# Reading the interface of a minibinder against holo-[acyl-carrier-protein] synthase

The target is a bacterial holo-[acyl-carrier-protein] synthase: MIVGIGIDVCPVERFATAAENERLLARLFTPAERDSSMNRMAGRFAAKEALAKALGAPQGLSWHDVEVRKDELGKPFFDYHGSVAARVAELGISTVHLSITHDAGIAAAVVVCEA

The starting design is a 94-residue helical minibinder: GKKDEVKELISDEIQKLSNFAKKPKATDDDKKVIDKQSAKLEDIKAGGLDMAAIRKVKNAFADHAAKLEKQGNDNASVFSAAAIEFKMVLSVLQ

This is the structural model for those sequences.
């Protein structure tokens, strides 16, 4: 049963300009995530925004409690713990699906939460 | 802490937009938007970083960027980047 859906889009070029603010990046991304291209980071920002929406936009999420990673096939997934894992459990979610795409200078992400 | 860092980030963005407003390419409409939203941001900093108020500022910059894009005006990039920065600020505060 689907219990949450989130979608977000992020213009990569405009993201890169905003991302010159290193303090903002440090609050939103893990060190591992910040060691990547602006194209990838824009996709990760869209993914984290989509996740927040799918989880009902709760207060108190720490964005260092979730990391966007890739499996052996290159498929993105969330690796999460702490505040994010607590919210996932609170909503009875068993599976969190993530997809990220890039086209026309835009990164887009969709998150589907299943119970 | 986090709130003090966010206030500093908002102040930096106000200054960046003020600098743009002084450039010859900035239109009267650009200056009007910047002046109005900067005043709101000063109130937001003084009042404790109300997220709903920040979201309205973000949307105002996004709306102006969209207007400029329809006109083919390259100044759109300034306002679109500001909107993205405030979207990031909202994510930090959440």
């Amino acid at each position: 049963m689907i219990v949450g859906i989130g979608i977000d889009v992020c213009p990569v070029e405009r993201f890169a300009t905003a991302a010159e603010n290193e303090r903002l990046l440090a609050r939103l991304f893990t060190p591992a995530e910040r060691d990547s291209s602006m194209n990838r980071m824009a996709g990760r920002f869209a993914a984290k925004e989509a996740l927040a929406k799918a989880l009902g936009a709760p207060q108190g999420l720490s964005w260092h409690d979730v990391e966007v990673r890739k499996d052996e096939l290159g498929k993105p997934f969330f690796d999460y713990h702490g505040s994010v894992a607590a919210r996932v459990a609170e909503l009875g979610i068993s599976t969190v699906h993530l997809s990220i795409t890039h086209d026309a200078g835009i990164a887009a992400a969709v998150v589907v939460c299943e119970a | 802490g986090k709130k003090d860092e966010v206030k500093e980030l908002i102040s930096d963005e106000i200054q960046k937009l003020s600098n743009f407003a002084k450039k010859p390419k900035a239109t009267d409409d650009d200056k009007k938007v910047i002046d109005k939203q900067s005043a709101k941001l000063e109130d937001i900093k003084a009042g404790g970083l109300d997220m709903a108020a920040i979201r309205k500022v973000k949307n105002a910059f996004a709306d102006h960027a969209a207007k400029l894009e329809k006109q083919g005006n390259d100044n759109a990039s300034v306002f679109s980047a500001a909107a993205i920065e405030f979207k990031m600020v909202l994510s930090v505060l959440q």

The site centers on a hydrophobic patch formed by the target's F15, A18, L24, L28 and F45, bordered by charged residues including D8, R14, R23, R27 and E49. The binder lays helix 4 across the patch, while helix 1 meets target R23, L24 and R27.

All structures and outcomes here are model predictions, and experiments might show otherwise. Each step mutates the best design so far, called the parent, and is compared with it.

## Step 1: K2L+M88L

Q: Does the K2L+M88L variant hold on to the target more tightly?

A: Seemingly not; its predicted grip loosens. In the parent, K2 rests against target R27, and M88 reaches into the hydrophobic patch. The variant cannot be placed with confidence, so its contacts are unknown. Branched leucine may fit the patch less well than flexible methionine, but either mutation could be responsible. Neither is kept.

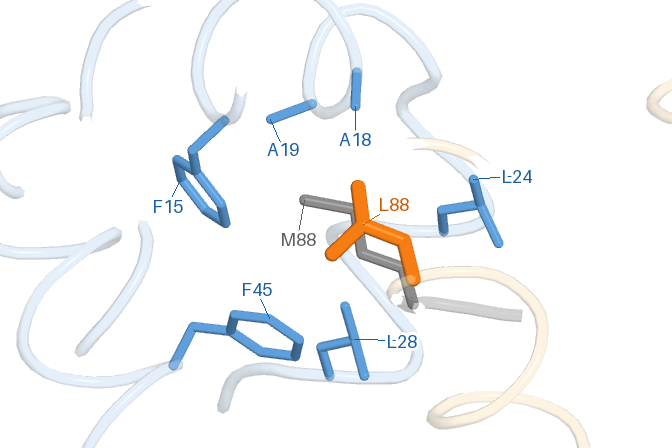
M88L among target F15, A18, A19, L24, L28 and F45, with the old side chain gray, the new one orange and target residues blue. Each close-up shows one of several predicted models, with close polar atoms joined by dashes; some don't hold up in repeat predictions, and the text doesn't count them.

## Step 2: E85L

Q: Is binding to the target worse or better with E85L?

A: Better, by prediction. On helix 4, E85 hydrogen-bonds to target N21 and touches L24. Leucine trades these for contact with target A18, and binder V89 also slips off L24. A nonpolar side chain plausibly suits the patch's edge better than a carboxylate, which is costly to shield from water. E85L is carried forward.

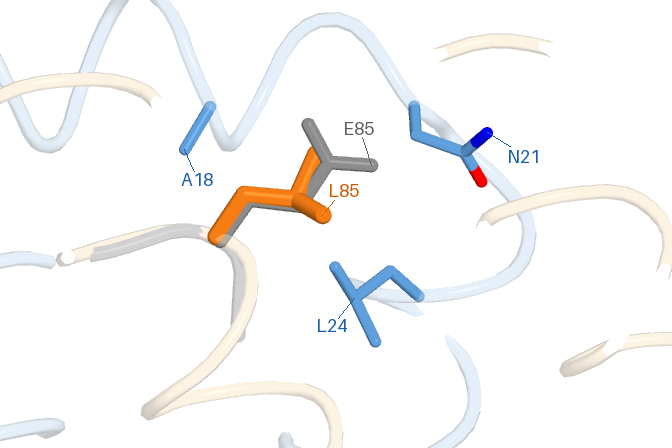
E85L beside target A18, N21 and L24.

## Step 3: S80D+A81F

Q: What would you expect S80D+A81F to do to binding strength, if anything?

A: It is predicted to weaken it greatly. On helix 4, D80 gains a salt bridge to target R14, while position 81 shifts from target R14 and T17 to T17 and A18. Among other changes, binder I84 loses A18, and binder Q94 loses its hydrogen bond to target P58. The bulky ring may displace the helix, though the pairing leaves the cause open. The parent stays.

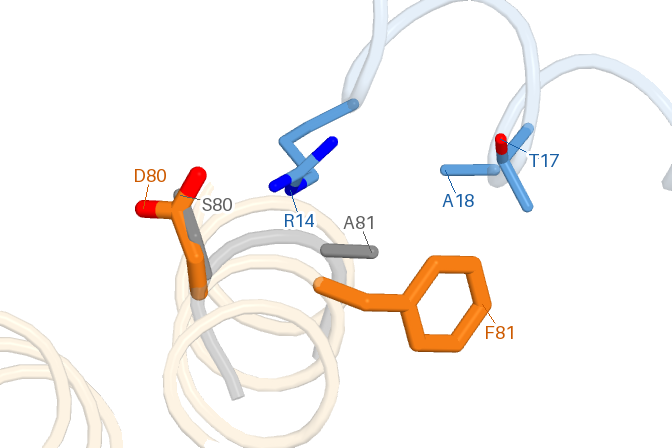
S80D+A81F with target R14, T17 and A18.

## Step 4: E5D+S91I

Q: Were the binder to carry E5D+S91I, how would it fare relative to the parent?

A: Likely worse, as modelled. On helix 1, D5 keeps the salt bridge to target R27 and adds one to R23. On helix 4, I91 touches target L28, K48, E49 and W63 but lacks serine's hydrogen bond to E49. Covering that carboxylate without offering a partner may be the cost, although neither mutation is tested alone. Both are dropped.

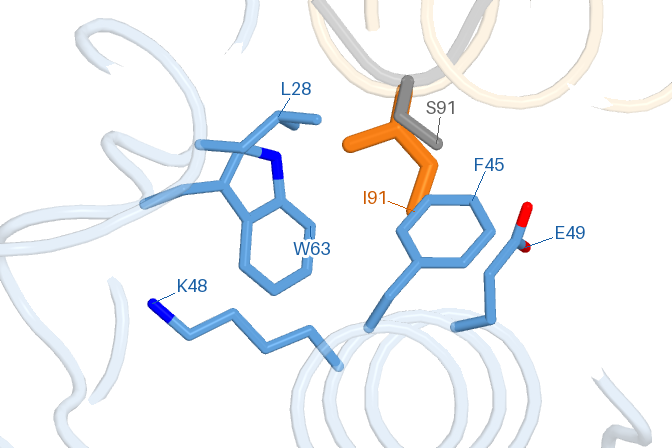
S91I amid target L28, F45, K48, E49 and W63.

## Step 5: D12K

Q: Does the D12K variant grip the target more tightly?

A: Seemingly not; its computed grip stays similar. Neither aspartate nor lysine at this helix 1 position makes a lasting contact with the target, which probably explains why reversing the charge matters so little. D12 remains.

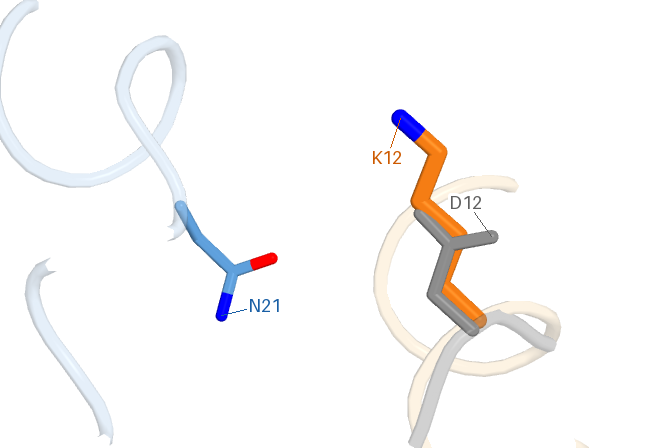
D12K shown with target N21.

## Step 6: A81S

Q: Is binding worse or better with A81S?

A: Neither; the prediction is about unchanged. Alanine touches target R14 and T17, whereas serine keeps only T17, and binder S80 picks up a hydrogen bond to R14. This spot on helix 4 appears to accept either small side chain. A81 stays.

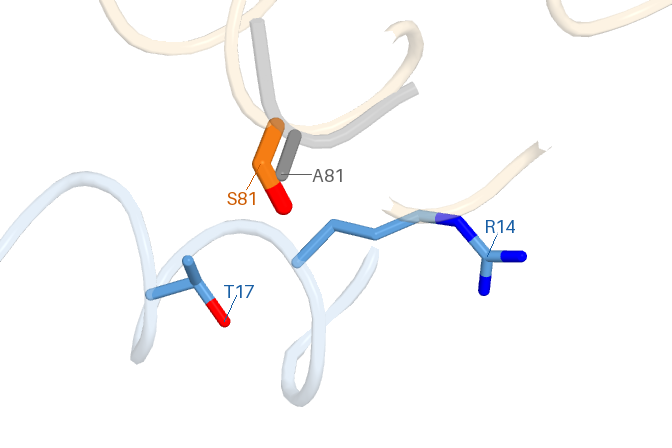
A81S near target R14 and T17.

## Step 7: M88F

Q: What, if anything, would you expect M88F to do to binding?

A: Weaken it sharply, according to the prediction. Methionine nestles among target F15, L24, L28 and F45; with phenylalanine, no reliable bound arrangement emerges. Taken with step 1, this suggests a pocket that needs a slender, flexible chain as well as hydrophobicity. M88 is retained.

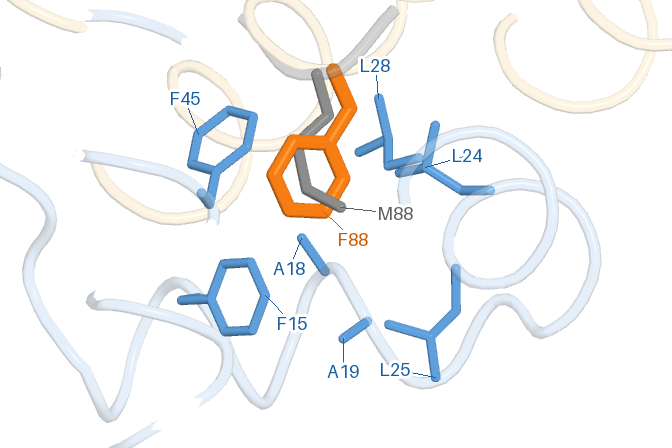
M88F with target F15, A18, A19, L24, L25, L28 and F45.

## Step 8: L9I

Q: If the binder carried L9I, how would it compare with the parent?

A: It is expected to fare better. On helix 1, isoleucine keeps leucine's contacts with target N21 and L24 and adds R23. Elsewhere, binder K16 forms a salt bridge with target E20, V89 regains target L24, and S91 gains a hydrogen bond to target W63. Moving the side chain's branch point may let both helices settle more snugly. L9I joins the parent.

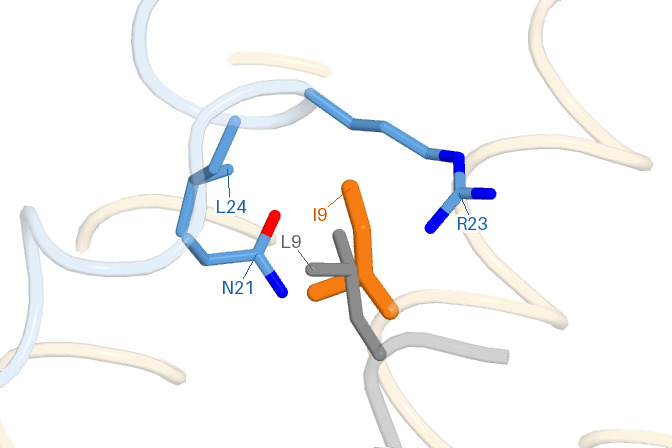
L9I against target N21, R23 and L24.

## Step 9: K87L

Q: Does the K87L variant hold the target more firmly?

A: Seemingly not; its modelled grip loosens greatly. From helix 4, lysine lies along target F45 and E49, forming a salt bridge with D8 and a hydrogen bond to the backbone of V9. Leucine preserves the packing but loses the polar links, so the charged tip is probably what matters. K87 stays.

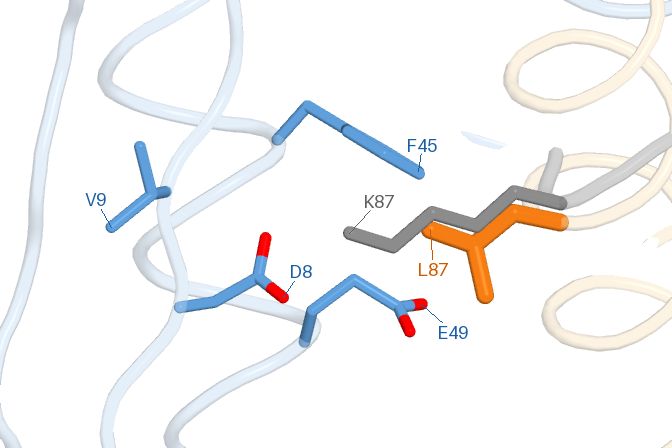
K87L with target D8, V9, F45 and E49.

## Step 10: V92T

Q: Is binding to the target better or worse with V92T?

A: Worse, as computed. Near the end of helix 4, valine touches target R27 and L28, while threonine keeps only R27. The side chains have similar shapes, so the likely cost is putting a hydroxyl in place of a methyl beside the hydrophobic patch. V92T is set aside.

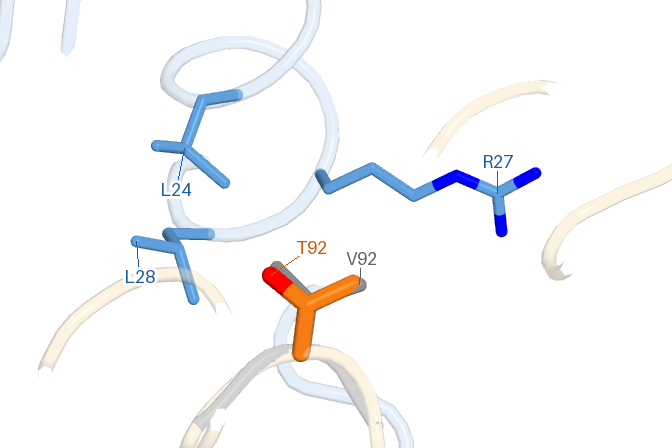
V92T beside target L24, R27 and L28.

## Step 11: K16Y+S80E

Q: What effect would you expect K16Y+S80E to have on binding strength?

A: The prediction is that it weakens. Tyrosine on helix 1 gives up the salt bridge to target E20 and finds no steady partner. E80 adds a salt bridge to target R14, but binder I84 loses target F15. Either mutation may be at fault; as in step 3, a new bridge from position 80 does not rescue the pair. The parent stands.

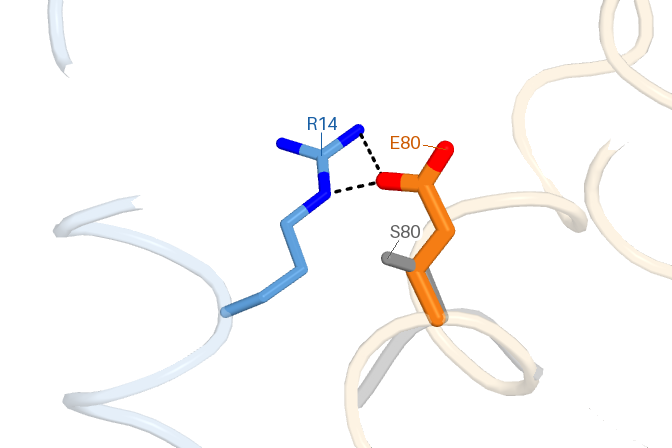
S80E next to target R14.

## Step 12: S77K+S80G

Q: Were the binder to carry S77K+S80G, how would it fare against the target?

A: Likely better than the parent, by prediction. Both helix 4 serines lean on target R14. K77 instead forms a salt bridge with target E13, and G80 only grazes R14, which now pairs with E69 on binder helix 3. Binder I84 loses a contact with target P11. The new charge pairs may explain the gain, perhaps with glycine making room for R14, but the credit cannot be divided. Both mutations are kept.

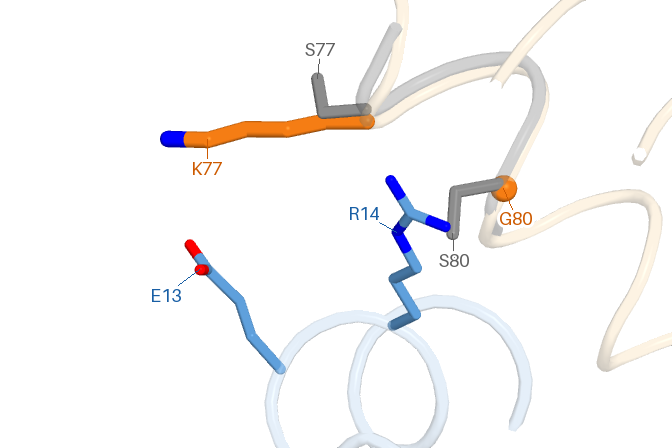
S77K+S80G with target E13 and R14.

## Step 13: K2E

Q: Does the K2E variant cling more tightly to the target?

A: Seemingly not; its predicted grip stays similar. At the start of helix 1, glutamate keeps lysine's contact with target R27 and adds a salt bridge to it. The contacts alone do not explain why this brings no benefit. K2 remains.

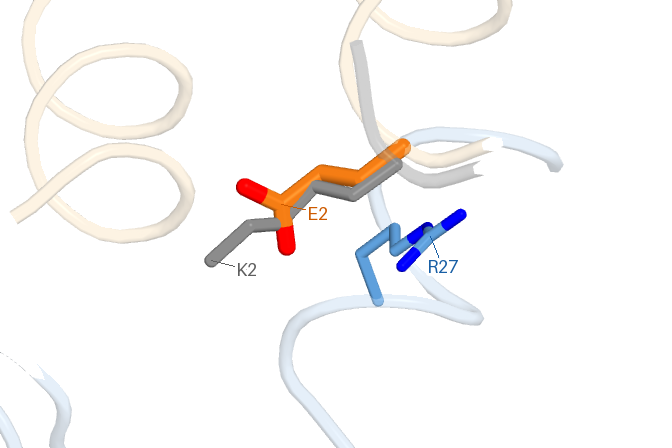
K2E beside target R27.

## Step 14: G1S+E5D

Q: Is binding worse or better with G1S+E5D?

A: Better, as modelled. The terminal glycine hardly reaches target R27, whereas S1 hydrogen-bonds to it through the backbone. The shorter D5 bridges target R23 and R27, where E5 pairs only with R27. Binder I84 regains target P11, and V89 loses target L24. E5D is thus compatible with a gain, which casts suspicion on S91I in step 4 without proving that D5 helps alone. Both mutations go forward.

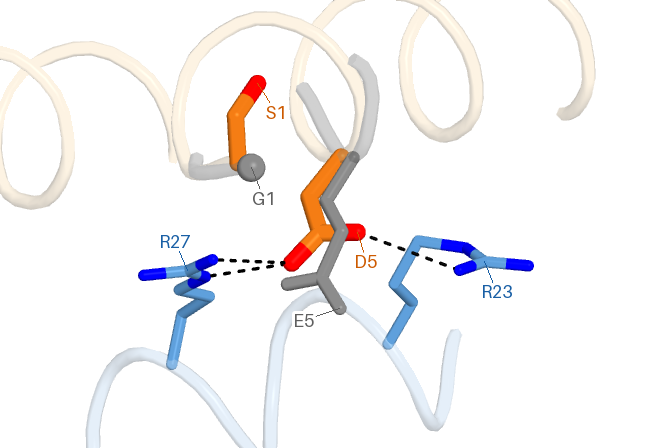
G1S+E5D with target R23 and R27.

## Step 15: K2M+E8F

Q: What would you expect K2M+E8F to do to binding, if anything?

A: Probably nothing, the prediction says. On helix 1, M2 touches target R27 and F8 touches target R23, just as the parent's residues do. Contact with these arginines seems to tolerate quite different chemistry. Neither mutation is adopted.

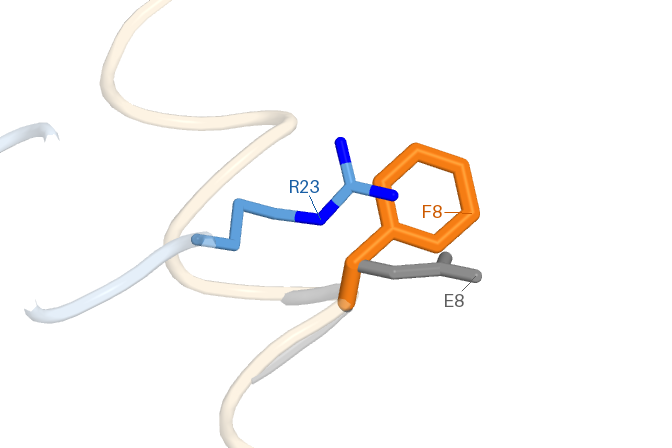
E8F next to target R23.

## Step 16: E69Y+Q94F

Q: With E69Y+Q94F, how would the binder fare relative to the parent?

A: It is expected to do worse. Y69 loses the salt bridge to target R14. At the binder's tail, Q94 hydrogen-bonds to the target backbone at A57 and G60; F94 loses those bonds and instead lies against target A52, A57 and P58. The added nonpolar contact apparently fails to repay the polar losses, though each mutation's share is unknown. The parent is unchanged.

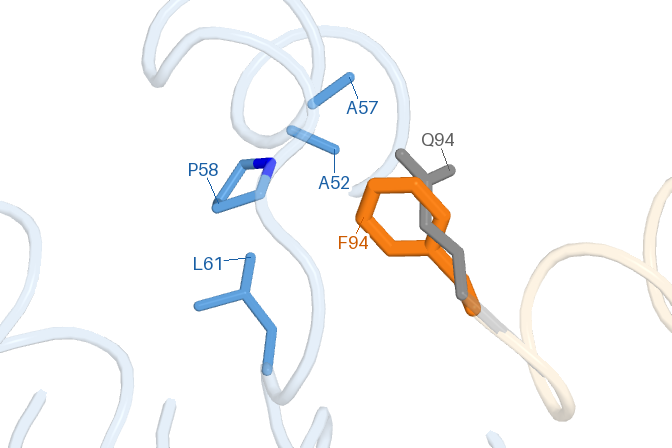
Q94F among target A52, A57, P58 and L61.

## The resulting design

The best design is that of step 14. It carries G1S+E5D+L9I+S77K+S80G+E85L and is predicted to bind far better than the start, with a confidently modelled interface.

Its sequence is: SKKDDVKEIISDEIQKLSNFAKKPKATDDDKKVIDKQSAKLEDIKAGGLDMAAIRKVKNAFADHAAKLEKQGNDNAKVFGAAAILFKMVLSVLQ

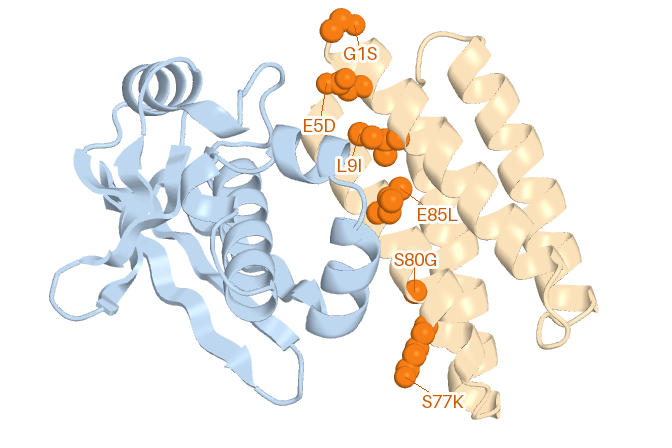
The whole final complex, with the target pale blue, the binder pale orange and side chains that differ from the start as orange spheres.

## What this target wants from a binder

The predictions favor a well-fitted nonpolar face on helix 4: flexible methionine at 88, leucine at 85 and valine at 92. Beside it they favor lysine at 87, reaching target D8 and the V9 backbone. Binder I84 also lines the patch but is untested. Hydrogen bonds from binder S91 and Q94 look worth preserving, on the evidence of paired mutations.

On helix 1, isoleucine is preferred to leucine at 9. Around the rim, the favored design matches charges: binder D5 with target R23 and R27, K16 with target E20, E69 with target R14, and K77 with target E13. These residues, like binder S1 and G80, are supported only in combination. Binder positions 2, 8 and 12 appear tolerant, and 81 accepts alanine or serine.

The predictions argue against phenylalanine at 88, removing the charge at 87 and adding a hydroxyl at 92. More tentatively, they disfavor leucine at 88, acids at 80 and bulky nonpolar side chains at 81, 91 or 94. An extra salt bridge is no guarantee of better predicted binding, so weigh it against the contacts lost elsewhere.